# Substitutions in a nanobody against a Bradyrhizobium ArsR family regulator

The target was an ArsR family transcriptional regulator from Bradyrhizobium: MSGLLDSSTLNPRLGLATSFNHRHRQFLEHLRGGEWVPAVDLPDQAKLKLTLLRHQWIEIREADGKVSYRITAGGLAEMSKPTRVR

The starting nanobody, numbered sequentially rather than by an antibody scheme, was: QVQLQESGGGLVQPGSSLRLSCAASGFTFSNYTMHWVRQAPGKGPEWVSIIMGKVPLTNYATSVKGRFSISRDNPSKTLYLQMNSLRPEDSAVYYCARVREYIRFYPSLSGIDYRGQGTQVTVSS

A model of the two together, with the target as the first chain:
Amino acid sequence: MSGLLDSSTLNPRLGLATSFNHRHRQFLEHLRGGEWVPAVDLPDQAKLKLTLLRHQWIEIREADGKVSYRITAGGLAEMSKPTRVR
Amino acid sequence: QVQLQESGGGLVQPGSSLRLSCAASGFTFSNYTMHWVRQAPGKGPEWVSIIMGKVPLTNYATSVKGRFSISRDNPSKTLYLQMNSLRPEDSAVYYCARVREYIRFYPSLSGIDYRGQGTQVTVSS
């Protein structure tokens, strides 16, 4: 059994329909190093972060009232692809 | 000093709804991810639902998706579970639980550091 959570309350149909794009890449540049990055050090783009979480391109950690994000292997793989032609 | 007190359980018919409440005190409620966990007779604890403190993220066990809804009211330090279309298999003691650390891709009951005494939900014809 995988350890992945299902984020059904984030409307998985809509999240899964969204292709990796330039806005996603720009956000992930802040996480390219692969370390946990505190939320206060990232752009305040809640809807974008939820989309990235639904696609499992980032992961979230909450401890002691502090939120951090880290890029996943899936997110790094998307970053390695050429920019998608419109 | 962390205290969690569940309420709202009862005996209901299949198809009924119940709303559980959990009153929290002794900690900064808005900083913490919270769980609902249930335990039926003869079974181990089962994760039901999760709501994060700082991010508007919720999730549900497959068995309750579409029927149960978790919410919180941070000013009143109260966690809720709306349970609709109740089934006999939902019968259990329901516990509200505080999570010390939550990593979204690795759900674990071992992250719980405090829970309440529970409220009984019985769904029977």
């Amino acid at each position: 059994m995988s350890g992945l959570l299902d984020s059904s309350t984030l409307n998985p149909r809509l999240g899964l329909a969204t292709s990796f794009n330039h806005r996603h890449r720009q956000f992930l540049e802040h996480l390219r190093g692969g370390e946990w990055v505190p939320a206060v050090d990232l752009p305040d783009q809640a809807k974008l972060k939820l989309t990235l979480l639904r696609h499992q391109w980032i992961e979230i950690r909450e401890a002691d009232g502090k939120v951090s994000y880290r890029i996943t292997a899936g997110g790094l793989a998307e970053m390695s692809k050429p920019t998608r032609v419109r | 000093q962390v205290q969690l007190q569940e309420s709202g359980g009862g005996l209901v018919q299949p198809g009924s709804s119940l709303r559980l409440s959990c009153a929290a005190s002794g900690f900064t409620f808005s900083n913490y991810t919270m769980h609902w966990v249930r335990q039926a007779p003869g079974k181990g604890p089962e994760w039901v639902s999760i709501i994060m403190g700082k991010v508007p993220l919720t999730n549900y066990a497959t068995s309750v998706k579409g029927r149960f809804s978790i919410s919180r009211d941070n000013p009143s330090k109260t966690l809720y579970l709306q349970m609709n279309s109740l089934r006999p298999e939902d019968s259990a003691v329901y516990y509200c639980a505080r999570v010390r650390e939550y990593i979204r891709f690795y759900p674990s009951l071992s992250g719980i550091d405090y829970r309440g005494q529970g409220t009984q939900v019985t769904v029977s014809s």

All structures and outcomes below were predicted by computation, and none was tested by experiment.

Variant 1. The substitutions N31->Q in CDR1 and R104->Y and G111->D in CDR3 together came out ahead in the prediction. Binder Y104 kept arginine's backbone hydrogen bond and packing with target I60, a nonpolar partner that plausibly suited an aromatic ring. Position 31 lost its backbone bond to target G65, and position 111 still made no lasting contact. Elsewhere, binder K54 gained a hydrogen bond to the G65 backbone, and binder R100 gained a backbone bond and a salt bridge with target D64. No substitution could be credited alone, and all three entered the template, the best design so far.

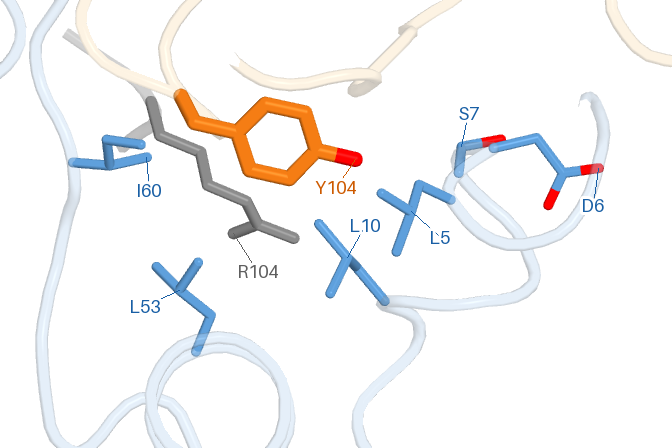
R104->Y near target L5, S7, L10 and I60, with the old side chain in gray, the new one in orange and target residues in blue. These views use one predicted model apiece and draw its polar contacts as dashes; a bond that most other predictions lack is treated as absent in the text.

Variant 2. With Q31->L in CDR1 and K54->V in CDR2, computed binding went down sharply. Binder Q31 had only grazed the target, whereas K54 had hydrogen-bonded to target E62 and G65 and rested against V67. The variant could not be placed reliably on the target. Replacing the long lysine with a short, branched valine seemed the likelier cause, although the substitutions were not separated. The template stayed unchanged.

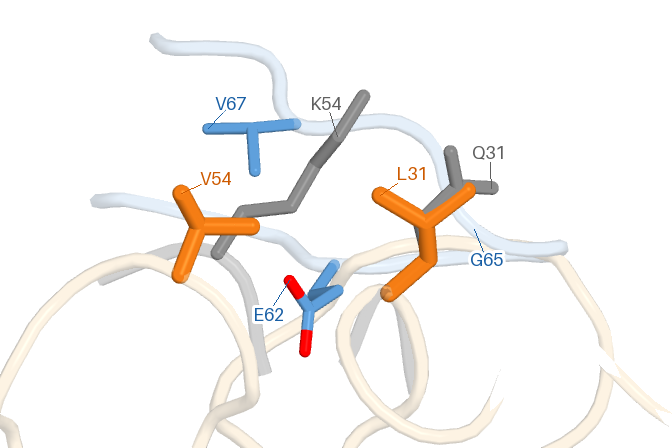
K54->V and Q31->L, laid onto the template's pose, beside target E62, G65 and V67.

Variant 3. The single CDR3 substitution F105->G gave a nanobody predicted to bind much more tightly. The phenylalanine had packed against target Q56, while glycine made no persistent contact, and binder Q31 now settled against target G65. These contacts did not explain so large a gain. Removing the ring may have relieved crowding, or glycine may have let the loop bend more comfortably. G105 joined the template.

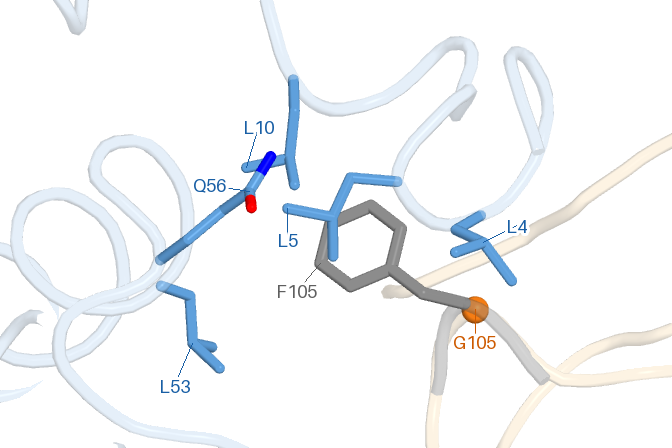
F105->G with target L4, L5, L10, L53 and Q56.

Variant 4. Combining G53->E in CDR2 with R100->S in CDR3 was computed to be strongly unfavorable. The backbone of binder G53 had hydrogen-bonded to target E62, and binder R100 had held target D64 through a backbone bond and a salt bridge. No dependable complex emerged. Glutamate would put bulk and negative charge beside E62, and serine could not supply the salt bridge, so either may have contributed. Neither was kept.

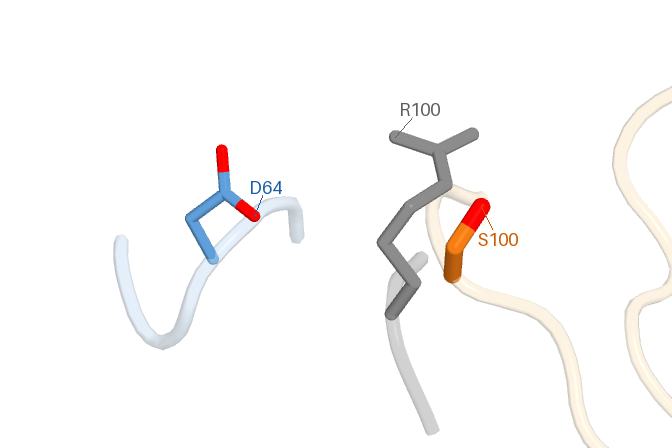
R100->S beside target D64.

Variant 5. For Y104->E alone in CDR3, the predicted effect was large and negative. The tyrosine had packed against target L10, in a helix, and I60, in a strand, while pairing its backbone with I60. The variant's binding geometry was uncertain, but placing a carboxylate between these hydrophobic side chains would probably strip it of water without offering a polar partner. The template retained tyrosine.

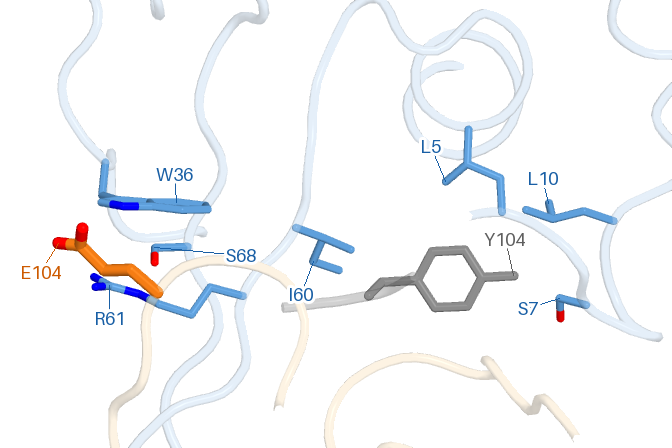
Y104->E, laid onto the template's pose, among target residues including L10, W36, I60 and R61.

Variant 6. The CDR2 substitution G53->D came out far behind in the prediction and was dropped. Glycine had presented its backbone to target E62, and with aspartate no trustworthy arrangement was found. This showed that a change at binder position 53 was enough to do the harm. Repulsion between carboxylates was one possible reason, and a simple lack of room was another.

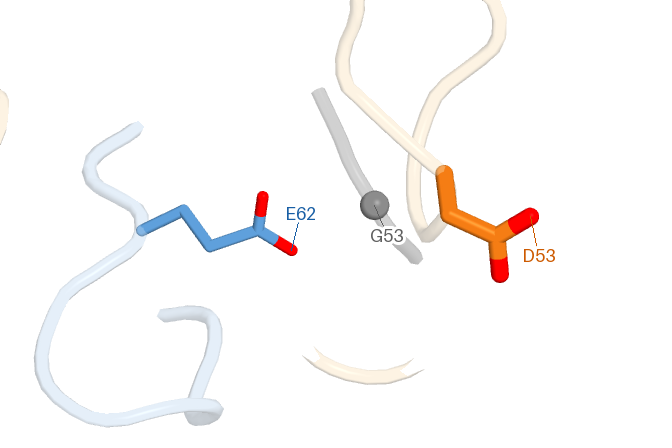
G53->D, laid onto the template's pose, next to target E62.

Variant 7. With Y102->V in CDR3, the nanobody was predicted to bind much more weakly. The tyrosine's only steady contact had been a backbone-to-backbone hydrogen bond with target E62, which valine could in principle also make. The contacts therefore did not explain why the variant lacked a well-defined position on the target. The ring may have helped to shape the loop, and it stayed in the template.

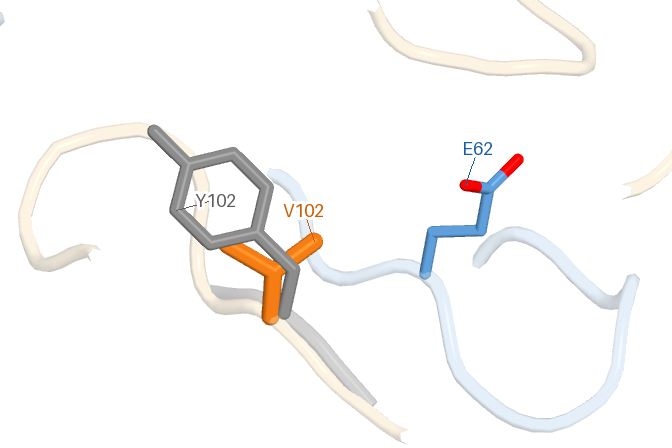
Y102->V beside target E62.

Variant 8. When M52->L and G53->A in CDR2 were combined with Y104->N in CDR3, computed binding fell steeply. Binder M52 had lain against target I60 and E62, next to the bond from binder G53 to E62, and binder Y104 had covered target L10 and I60. Without a reliable model of the new complex, a branched leucine, an added methyl group and a missing ring all remained possible causes. None was carried forward.

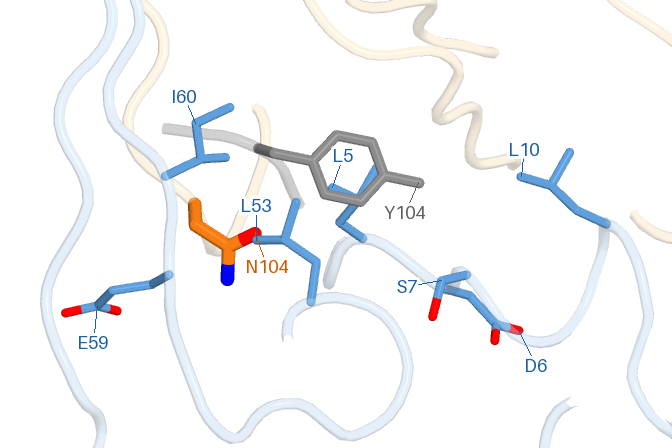
Y104->N with target residues including L5, L10, E59 and I60.

Variant 9. The pair T58->D in CDR2 and I103->P in CDR3 was computed to be highly unfavorable and was discarded. Binder T58 had merely brushed target S7, S8 and T9, but binder I103 had packed against target W36 and R61. The prediction did not settle on a binding mode. Proline was the stronger suspect, since its ring would constrain the backbone between binder residues 102 and 104, both hydrogen-bonded to the target strand.

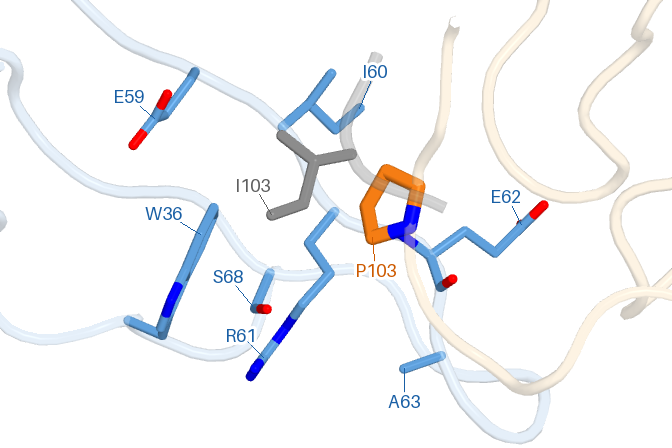
I103->P, laid onto the template's pose, near target W36 and E59 through A63.

Variant 10. Together, T33->M in CDR1 and R100->N and E101->N in CDR3 had a negative predicted effect. Binder M33 rested against target E62 but lost threonine's hydrogen bonds to it. Binder N100 kept the backbone bond with target D64 without the salt bridge, and binder N101 made a hydrogen bond to target R61 in place of a salt bridge. Binder Q31 and Y32 also lost packing on the target's D64–G65 loop, although binder K54 gained some on target E62 and G65. Poorer pairing with the target's charges probably accounted for the decline, and the template stood.

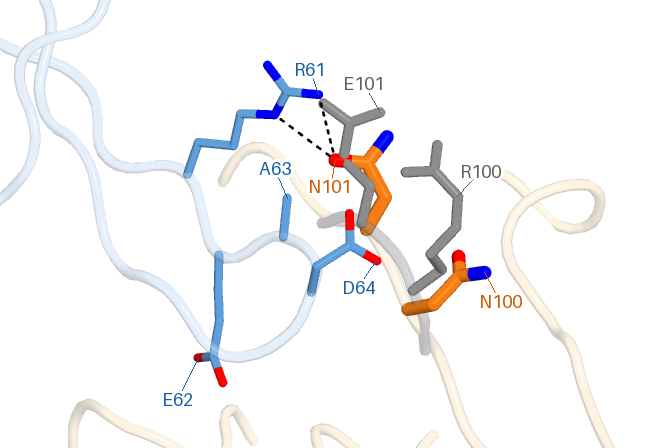
E101->N and R100->N alongside target R61, E62, A63 and D64.

Variant 11. A nanobody carrying V55->H and T58->L in CDR2 and Y102->G in CDR3 finished far behind in the prediction. Binder V55 had given target I60 a small nonpolar partner, binder T58 had been peripheral, and binder Y102 had paired its backbone with target E62. The new contacts could not be assigned with confidence. Histidine may have fitted poorly against I60, and glycine, like valine earlier, removed a ring that perhaps supported CDR3. All three were set aside.

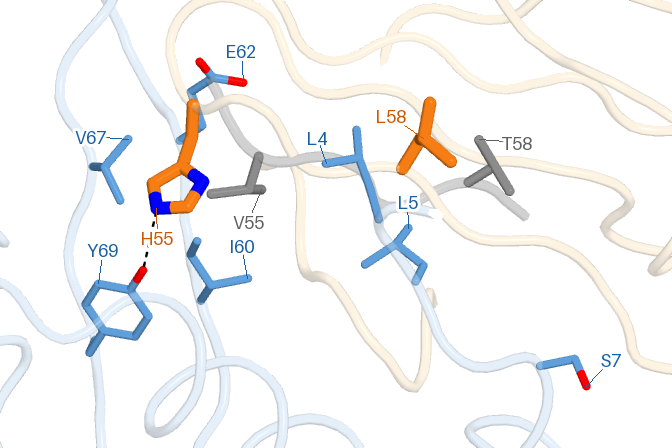
V55->H and T58->L with target residues including L5, S7, I60 and V67.

Variant 12. With K54->R and N59->Y in CDR2 and I103->Y in CDR3, the design was predicted to bind far more weakly. Locally, contacts increased: binder R54 kept lysine's interactions and added packing on target G65, binder Y59 leaned on target S7, and binder Y103 added a hydrogen bond to target R61. Elsewhere, however, binder R100 lost its salt bridge with target D64, and binder Y32 and E101 lost packing on target G65 and R61, respectively. The larger side chains may have disturbed the surrounding fit, and none was retained.

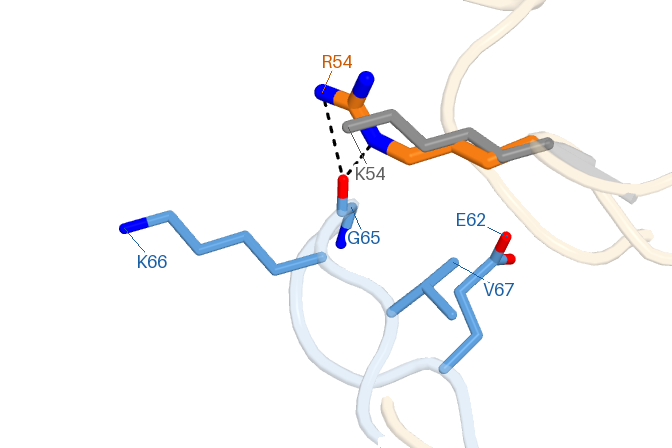
K54->R near target E62, G65, K66 and V67.

Variant 13. After T58->H in CDR2 and E101->D in CDR3, computed binding went up. Binder D101 preserved the salt bridge with target R61 and the packing on A63, though the shorter side chain no longer lay against R61. The light touch at binder position 58 shifted from target S7–T9 to L5–S7, and binder Q31 lost its packing on target G65. The contacts offered no clear reason for the gain, nor showed which substitution produced it. Both entered the template.

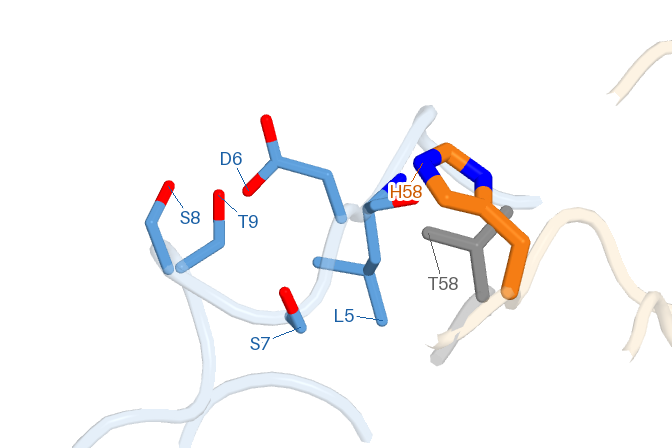
T58->H beside target L5 through T9.

Variant 14. The CDR2 substitution N59->H left computed binding about the same. Asparagine had only skimmed target S7, and histidine made no consistent contact, so there was apparently little to lose at this edge of the interface. The template kept N59.

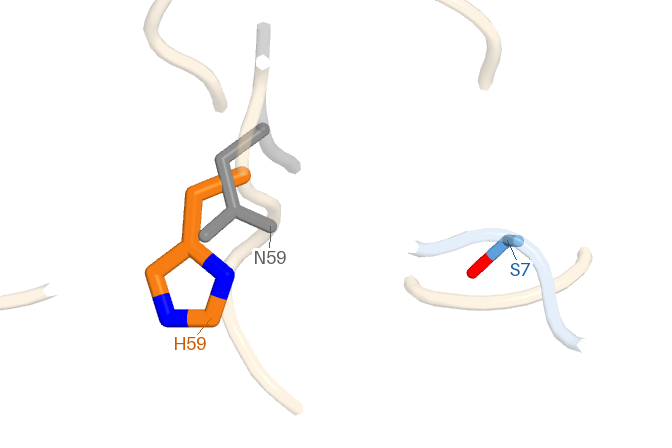
N59->H with target S7.

Variant 15. The predicted effect of P56->L and H58->L, both in CDR2, was roughly neutral. Binder L56 kept the backbone bond with target L5 but packed against G3 instead of L4. Binder L58 lay against target L4, L5 and D6 and made its own backbone bond with L5. Binder N59 and Y104 gained hydrogen bonds to target S7, and binder Q31 regained packing on target G65. The cost of ordering the target's N-terminal loop may have offset these additions. The template was unchanged.

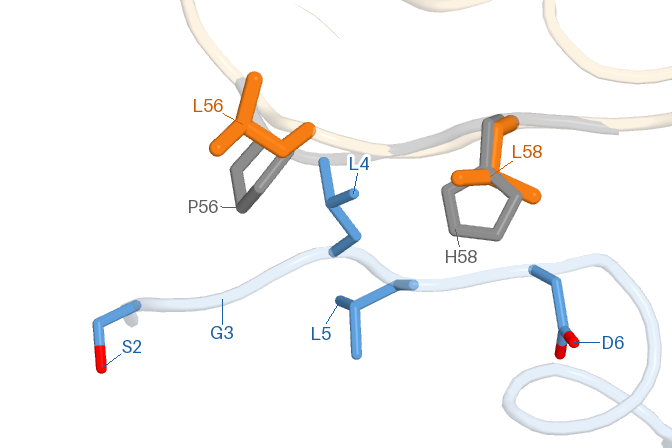
H58->L and P56->L along target S2 through D6.

Variant 16. The CDR3 pair R100->H and Y104->N was computed to be very unfavorable and was not adopted. Both positions kept their backbone bonds, to target D64 and I60 respectively, and binder H58 gained one with target L5. Binder N104 still touched I60 but no longer reached target L10. Because R100 showed no steady salt bridge in this template, the lost aromatic packing was the more evident explanation, although histidine could have contributed.

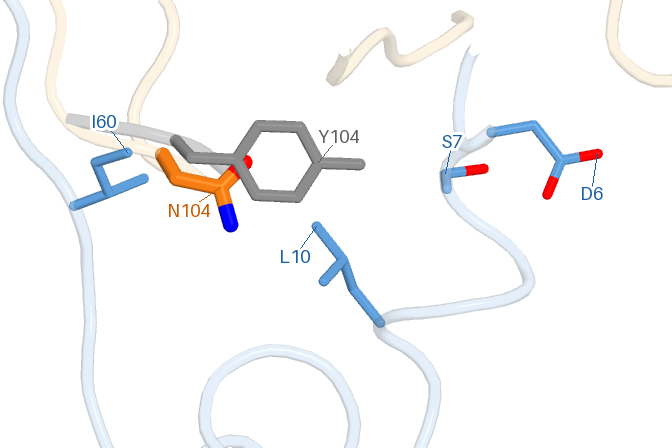
Y104->N near target D6, S7, L10 and I60.

Variant 17. With G53->Y alone in CDR2, the nanobody was predicted to bind much more weakly, and glycine was kept. Where G53 had hydrogen-bonded through its backbone to target E62, tyrosine yielded no credible complex. Since a neutral side chain fared like the acidic ones, charge could not be the whole explanation. Tight space, or a backbone conformation favoring glycine, fitted all the replacements tried here.

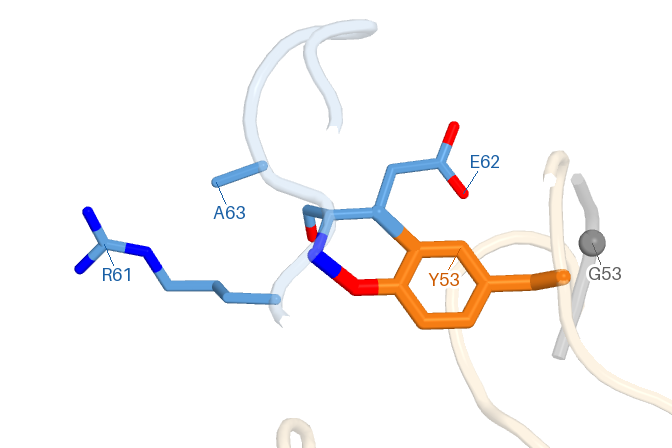
G53->Y beside target R61, E62 and A63.

The best design overall was variant 13, which came out far ahead of the starting nanobody in the prediction and had a confidently modelled interface. It carried N31->Q, T58->H, E101->D, R104->Y, F105->G and G111->D.

Its sequence was: QVQLQESGGGLVQPGSSLRLSCAASGFTFSQYTMHWVRQAPGKGPEWVSIIMGKVPLHNYATSVKGRFSISRDNPSKTLYLQMNSLRPEDSAVYYCARVRDYIYGYPSLSDIDYRGQGTQVTVSS

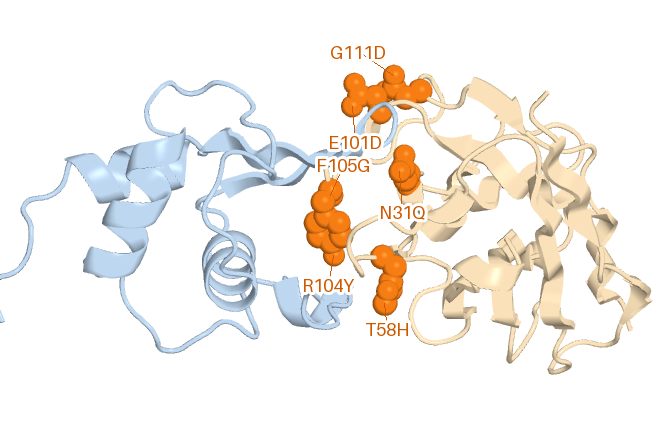
The whole final complex, with the target in pale blue, the binder in pale orange and side chains that differ from the start as orange spheres.

The predictions favored a binder that gripped the target strand from I60 to A63 and the loop after it. In CDR3, binder R100, Y102 and Y104 paired their backbones with target D64, E62 and I60. The preferred side chains were an acid at 101 for target R61, tyrosine at 102, isoleucine at 103 against target W36 and R61, and tyrosine at 104 spanning target L10 and I60. Glycine in place of phenylalanine at 105 was the only gain traced to a single substitution.

Around target E62, the predictions favored keeping the hydrogen bonds from binder T33, G53 and K54, with no side chain at 53. Nonpolar binder M52, V55 and L57 covered target I60, while binder P56 and L57 met the target's N-terminal leucines and binder Y32 lay against target D64 and G65. Binder positions 56, 58 and 59 tolerated some variation.

The clearest things to avoid were a side chain at binder position 53, valine at 102 and an acid at 104. Evidence from combined substitutions also argued against asparagine at 104, proline at 103, enlarging several interface residues at once, and removing the partners of target R61, E62 and D64 together. Extra contacts did not by themselves bring tighter predicted binding.